Designing a helical minibinder against CheW

The binder covers two parts of the chemotaxis protein CheW from Campylobacterales: a partly helical N-terminal stretch and a patch of strands with a short helix beside it. Both mix hydrophobic and acidic side chains. All structures and binding changes here are computed predictions, not laboratory measurements.

Target sequence: MNFNIEDLDSDDMDDELFTISDAQQYFFFKSGGDIYALDVENVSEMIEYQDISKIPMMLPYIKGVTNIRGSIITVIDLLQRFNLGETKIGKKTSLVVMDSIALVIDEVHDVNTIADEDIKETLDFGFKIEKRFIKNMARYNDTYIAILNCDEVLNIDEISKIEGTS

Starting binder: GKKDVIRKIKLAIRLLAKSKRDFKVVNVYYNFYYYMTLDSSKYAKLKYRAEQKVIRVEIALIQLLEELEALN

Predicted complex (target, then binder):
Amino acid sequence: MNFNIEDLDSDDMDDELFTISDAQQYFFFKSGGDIYALDVENVSEMIEYQDISKIPMMLPYIKGVTNIRGSIITVIDLLQRFNLGETKIGKKTSLVVMDSIALVIDEVHDVNTIADEDIKETLDFGFKIEKRFIKNMARYNDTYIAILNCDEVLNIDEISKIEGTS
Amino acid sequence: GKKDVIRKIKLAIRLLAKSKRDFKVVNVYYNFYYYMTLDSSKYAKLKYRAEQKVIRVEIALIQLLEELEALN
């Protein structure tokens, strides 16, 4: 079947598809009593918390692995990644799947945009989490939340290391 | 000619990247509404159309690459 690329580029169907894509989209969630945001493009899906197979000798924040639709996914406890304790598993505890890694979070909150004027550079040095994990701060419902730096939170080289070996 | 095929390949690569991003975003909204409400019907048609766009652009790119090879 032949498709003309110029017709596909000019297809008005794209205009119908993507009022949503005109603005940067964020996934909002709760962890450790706070709301955080991630770029939507880093999220594959949200699922209910499920049993994790623990792997010995891994870094403390690596809960282990789990099977999600036939793929083995490494699971990180986000609160432990932040050095803020351990996520307590409850009814709303969720996994946010981000390619080959999933984050344990307290609950899913929303998917929406943030207006450009609400995205701020850091104005306060009193962050609960390491600065490298923060991409931007954003004004959200009369508070400020961190938009996470997914490359740092999900640092593959760091996560792949076996604790106690060189 | 060969210049025209190369121009179309560049367009297809750009459009493939755009259409994959569009599908990813729509898929997250679809999954979010299913996860929160067990009902993603609001985004089901949009997800299908976005996925079909990716497939059509992929096919077009493959065909353009075959055309280019035939001109060498």

The binder has 72 residues in two helices. The first runs from target Ile5 past Ile20 and Val40 to the strands, while the second lies along the N-terminal stretch. Each design edits the working design, the best so far, and is compared with it.

1. Problem: What does Lys24Thr + Met36Glu do to the starting binder? Solution: Predicted affinity falls, and the edits are dropped. In the first helix, Lys24 lies against target Glu41 and Met36 against target Val108. The variant cannot be placed reliably, but making the binder more negative plausibly suits this acidic surface poorly.

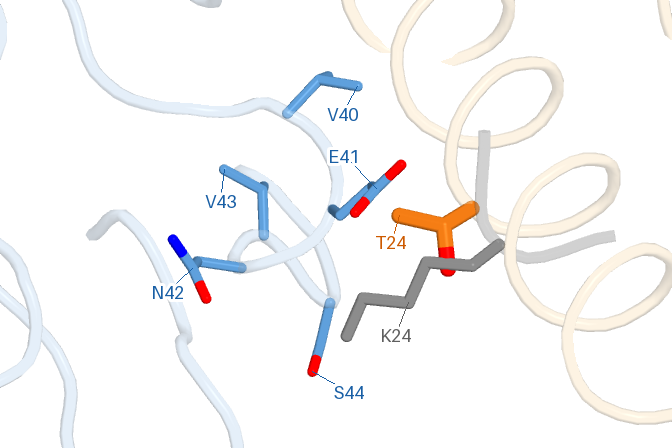
Lys24Thr is shown with the old side chain gray, the new one orange and target residues Val40 to Ser44 blue. In every panel, a dashed line is a polar contact in that particular model; the discussion ignores those that don't recur across predictions.

2. Problem: How does Phe32Gly + Arg56Ile fare? Solution: The calculation disfavors it. Binder Phe32 covers target Met46, Val108, Asp110 and Val111, and second-helix Arg56 meets target Phe3 and Leu8. No dependable pose emerges. Glycine removes the ring and may weaken the helix, though either edit could be responsible.

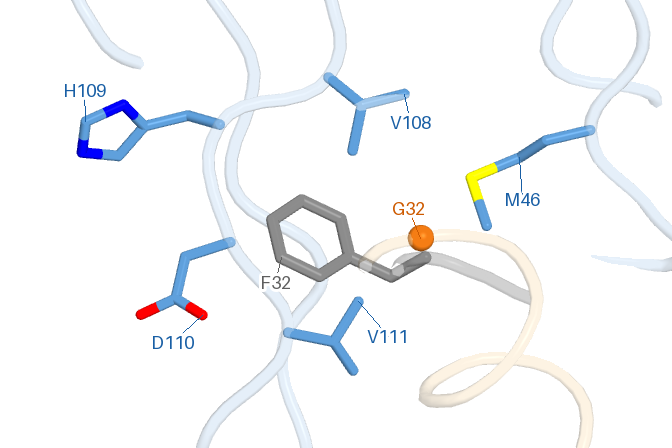
Phe32Gly is shown with target Met46, Val108, Asp110 and Val111.

3. Problem: What follows from Leu11Phe? Solution: Predicted affinity holds about level, so leucine stays. Either side chain reaches from the first helix to target Ile5, Glu6 and Asp9. The ring finds no new partner, and some second-helix contacts with target Met1 and Phe3 disappear.

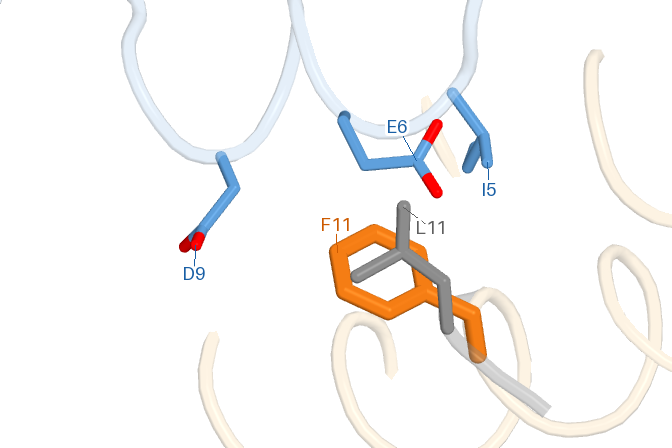
Leu11Phe appears beside target Ile5, Glu6 and Asp9.

4. Problem: What about Tyr35Phe + Leu46Ala? Solution: Predicted affinity rises, and both edits are kept. Binder Phe35 still rests on target Met46, Ile47, Glu48 and Val108, so the lost hydrogen bond to target Ser94 seems dispensable. Second-helix position 46 trades target Leu17 for Phe18. Neither edit can be credited alone.

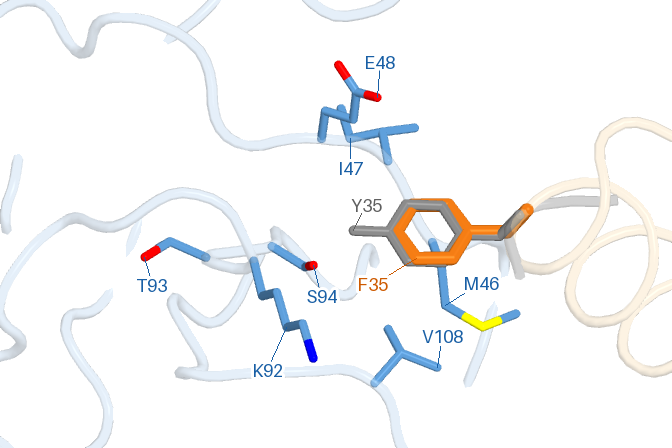
Tyr35Phe is shown with target Met46, Ile47, Glu48, Ser94 and Val108.

5. Problem: How does the calculation treat Asp22Arg? Solution: It finds little difference, and the edit is set aside. Binder Asp22 sits near the like charge of target Asp12. Arginine removes that pairing, keeps touching target Ile20 and hydrogen-bonds to the target Phe18 backbone, yet these apparent gains bring no predicted benefit.

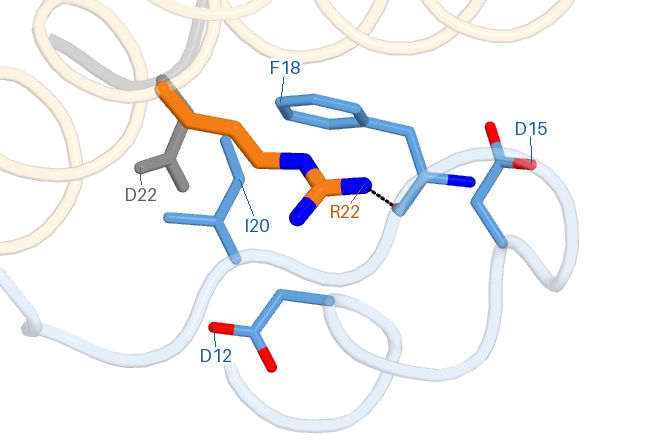
Asp22Arg appears with target Asp12, Asp15, Phe18 and Ile20.

6. Problem: Where does Lys24Arg + Met36Leu lead? Solution: Predicted affinity falls. Binder Lys24 hydrogen-bonds to the backbone of target Glu41 and Val43, while Met36 only grazes target Val108. Charge is preserved, so shape may matter, but the variant's placement is too uncertain to tell.

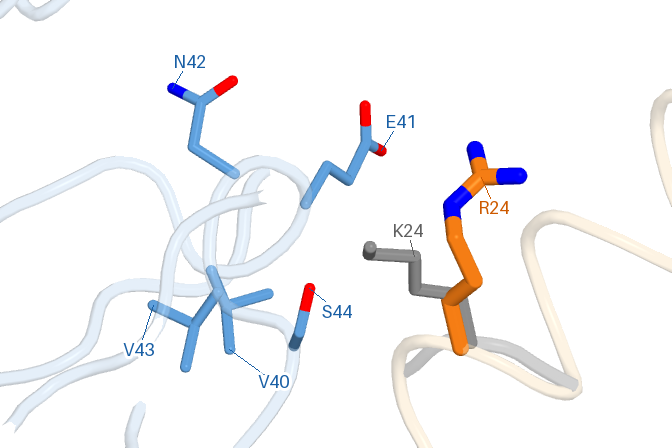
Lys24Arg is shown beside target Val40 to Ser44.

7. Problem: What happens with Val28Ala? Solution: It is disfavored by the calculation. Binder Val28 touches target Val40, Val43 and Val111, whereas alanine reaches only Val40. Binder Asn31 also loses its hold on target Met46. Thinner hydrophobic packing is a likely cause in this setting.

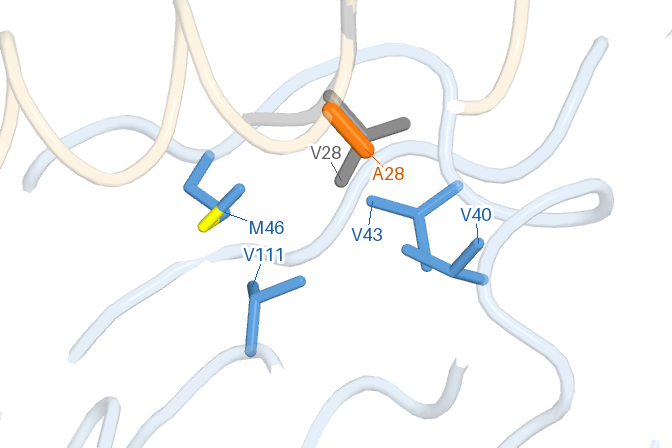
Val28Ala appears among target Val40, Val43, Met46 and Val111.

8. Problem: How does Val25Arg + Arg56Lys compare? Solution: Predicted affinity falls. Binder Arg25 gains a salt bridge to target Asp22 but leaves target Val40, and binder Arg21 loses its bridge to target Glu41. Binder Lys56 keeps arginine's partners, which points to position 25 without proving it responsible.

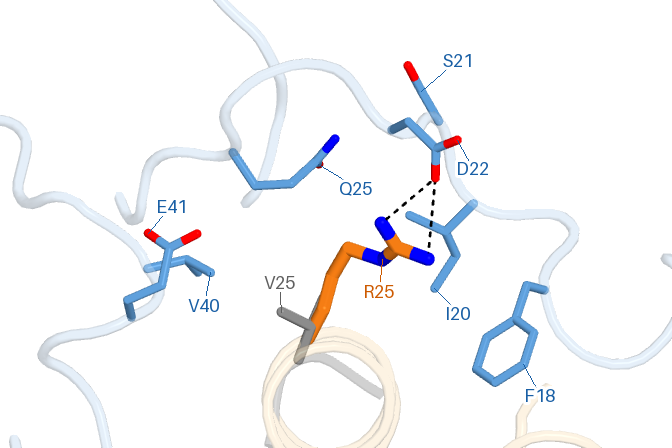
Val25Arg is shown with target Ile20, Asp22, Gln25, Val40 and Glu41.

9. Problem: What comes of Val28Ala + Tyr29Phe + Asn31Ser? Solution: The calculation favors it, and all three join the working design. Binder Phe29 gives up tyrosine's hydrogen bond to target Gln25 and contact with Phe18, but gains Ile20 and Val40. Binder Ser31 keeps the bond to the target Met46 backbone. Ala28 again reaches only target Val40, so its new neighbors probably compensate for an edit disfavored alone.

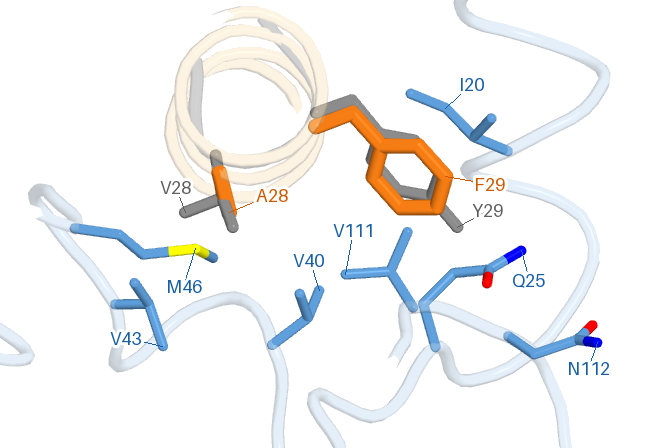
Tyr29Phe + Val28Ala appears with target Ile20, Gln25, Val40, Val43 and Val111.

10. Problem: And Asp22Leu + Phe29Trp? Solution: Predicted affinity falls. Binder Leu22 cannot make aspartate's hydrogen bond to target Ser21. Tryptophan bonds to target Gln25 but loses Ile20 and Val40, suggesting that the larger ring fits less well, though the two effects are not separated.

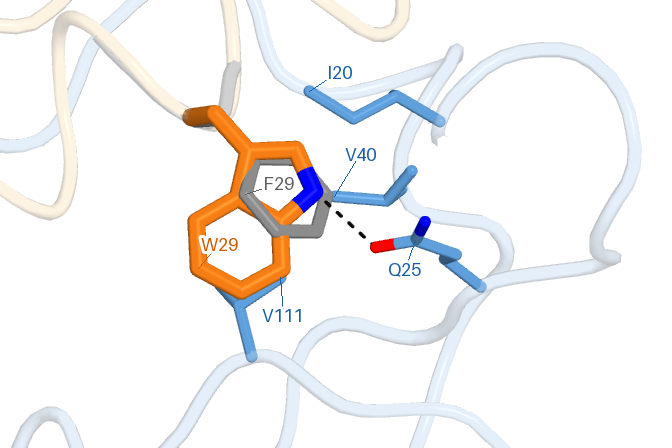
Phe29Trp is shown with target Ile20, Gln25, Val40 and Val111.

11. Problem: What does Val25Asp + Tyr43Lys bring? Solution: Predicted affinity falls sharply. Binder Val25 sits against target Ile20 and Val40, and second-helix Tyr43 against target Glu16 and Ile20. The new contacts cannot be trusted, but burying a carboxylate among hydrophobic groups would probably be costly.

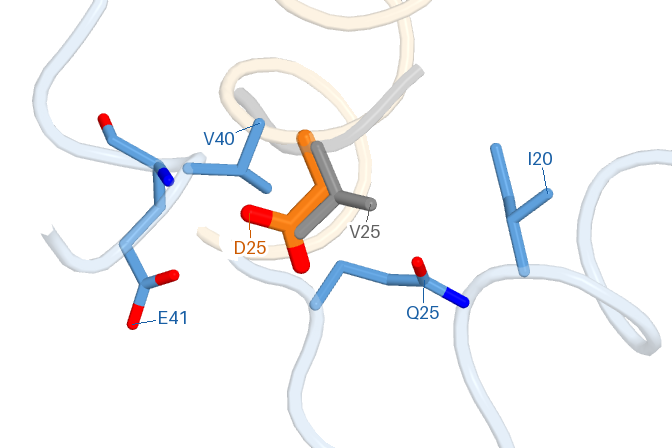
Val25Asp is laid onto the earlier design's pose, near target Ile20, Gln25, Val40 and Glu41.

12. Problem: What is the effect of Leu61Tyr? Solution: Predicted affinity rises, and tyrosine is carried forward. Neither residue at this second-helix position touches the target consistently. Neighboring Ala60 gains contact with target Ile5, hinting at an indirect effect, but the contacts do not settle the cause.

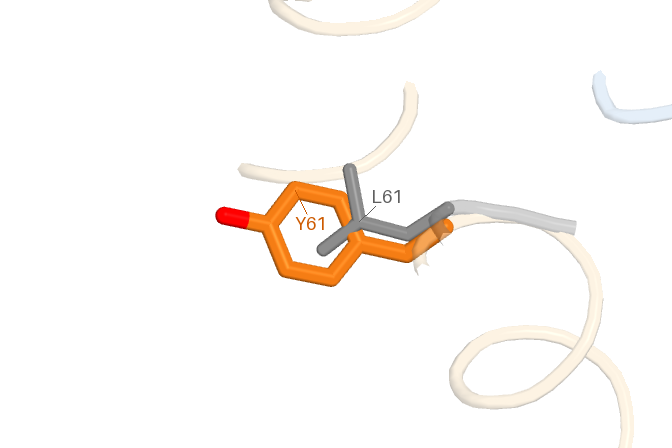
Leu61Tyr is shown with no target residue close enough to draw.

13. Problem: How does Val25Asn + Ala46Arg turn out? Solution: The calculation strongly disfavors it and yields no reliable pose. A polar amide replaces the valine facing target Ile20 and Val40, and a long side chain replaces an alanine that just brushes target Asp14, Glu16 and Leu17. Lost hydrophobic packing, crowding or both could be at work.

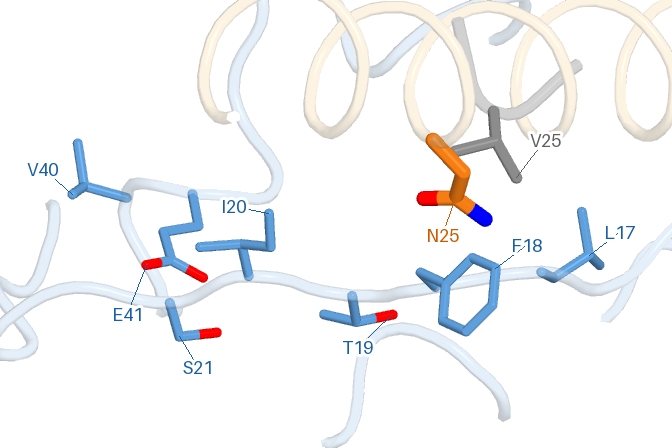
Val25Asn appears with target Leu17, Ile20, Ser21 and Val40.

14. Problem: What about Ser31Arg? Solution: Predicted affinity is essentially unchanged, so serine remains. Arginine exchanges the bond to the target Met46 backbone for contact with target Glu45, while approaching the like charge of target Arg69. Gains and losses may cancel.

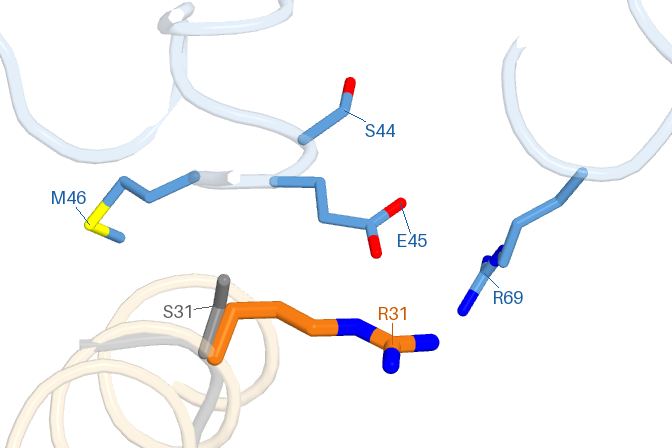
Ser31Arg is shown with target Ser44, Glu45, Met46 and Arg69.

15. Problem: How does Val25Phe fare? Solution: Predicted affinity falls steeply. The ring keeps target Ile20 and Val40 and adds Ser21, but binder Ala28 shifts from target Val40 to Val43, and binder Arg21 loses its bond to target Gln24. The extra bulk probably displaces the helix, so hydrophobicity alone seems insufficient here.

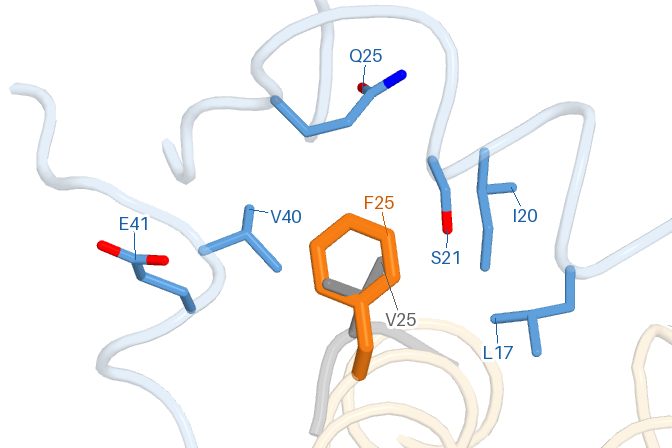
Val25Phe appears beside target Ile20, Ser21, Gln25 and Val40.

16. Problem: What follows from Lys8Arg? Solution: The calculation rates the two about equally, and lysine stays. Both long, positive side chains lie on target Ile5. Arginine also touches target Glu6, while binder Ala60 loses target Ile5, perhaps an even trade.

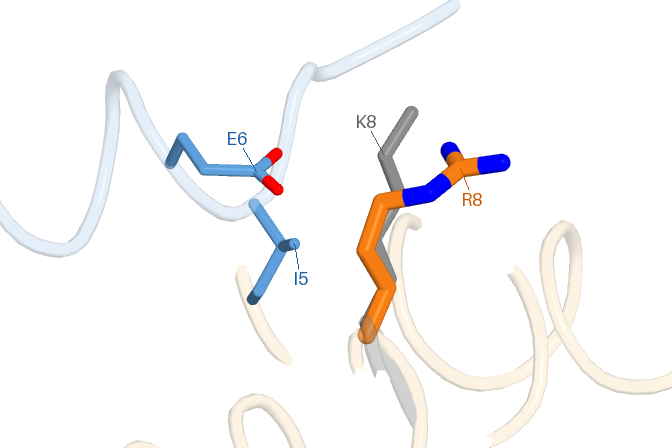
Lys8Arg is shown with target Ile5 and Glu6.

17. Problem: What does Asp22Arg + Tyr34Arg do? Solution: Predicted affinity rises, and both edits are kept. Binder position 22 leaves target Leu17 and its hydrogen bond to Ser21, resting instead against Phe18 and Ser21. Position 34 has no lasting target contact either way. Added positive charge may suit the acidic target, but Asp22Arg alone is neutral in design 5 and Tyr34Arg is never isolated.

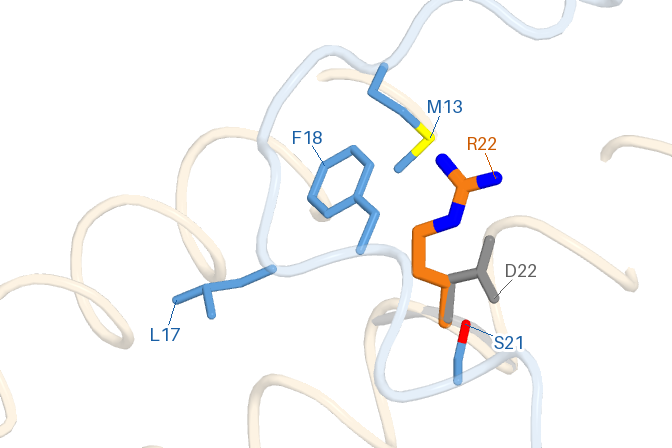
Asp22Arg appears with target Met13, Leu17, Phe18 and Ser21.

Design 17 is the best overall, with a confidently modelled interface and predicted binding far better than the start's. It carries Asp22Arg + Val28Ala + Tyr29Phe + Asn31Ser + Tyr34Arg + Tyr35Phe + Leu46Ala + Leu61Tyr.

Final binder: GKKDVIRKIKLAIRLLAKSKRRFKVVNAFYSFYRFMTLDSSKYAKAKYRAEQKVIRVEIAYIQLLEELEALN

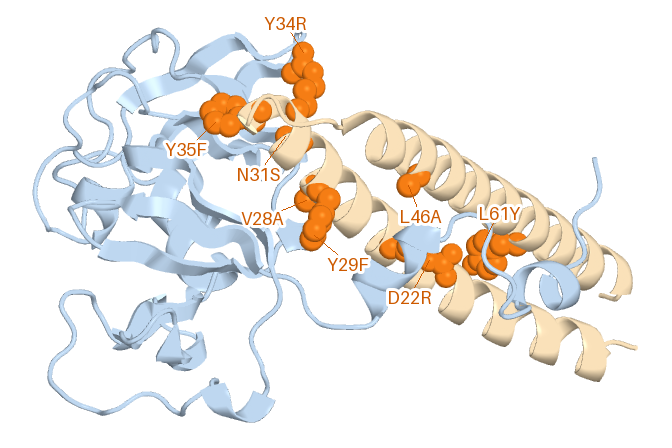
The final complex shows the target in pale blue and the binder in pale orange, with side chains that differ from the start as orange spheres.

What, then, does this target want? The predictions favor a closely fitted hydrophobic face on the binder's first helix. That means compact valine at 25 against target Ile20 and Val40, phenylalanine at 29 against target Ile20, Gln25 and Val111, and phenylalanines at 32 and 35 over target Met46 and Val108. Alanine at 28 is favored only alongside binder Phe29 and Ser31, the latter bonding to the target backbone.

In the model, binder Leu11, Leu15, Val57, Ile59, Ala60 and Leu64 also enclose target Phe3, Ile5 and Leu8, although most of these positions go untested. Around the hydrophobic contacts, binder Arg7, Arg21, Arg49 and Lys53 pair with target acids.

The clearest thing to avoid is replacing binder Val25: an aromatic ring is disfavored alone, and polar or charged residues are disfavored in paired edits. Paired edits also caution, less directly, against removing the ring at 32, enlarging the ring at 29, or replacing Lys24 and Met36 together.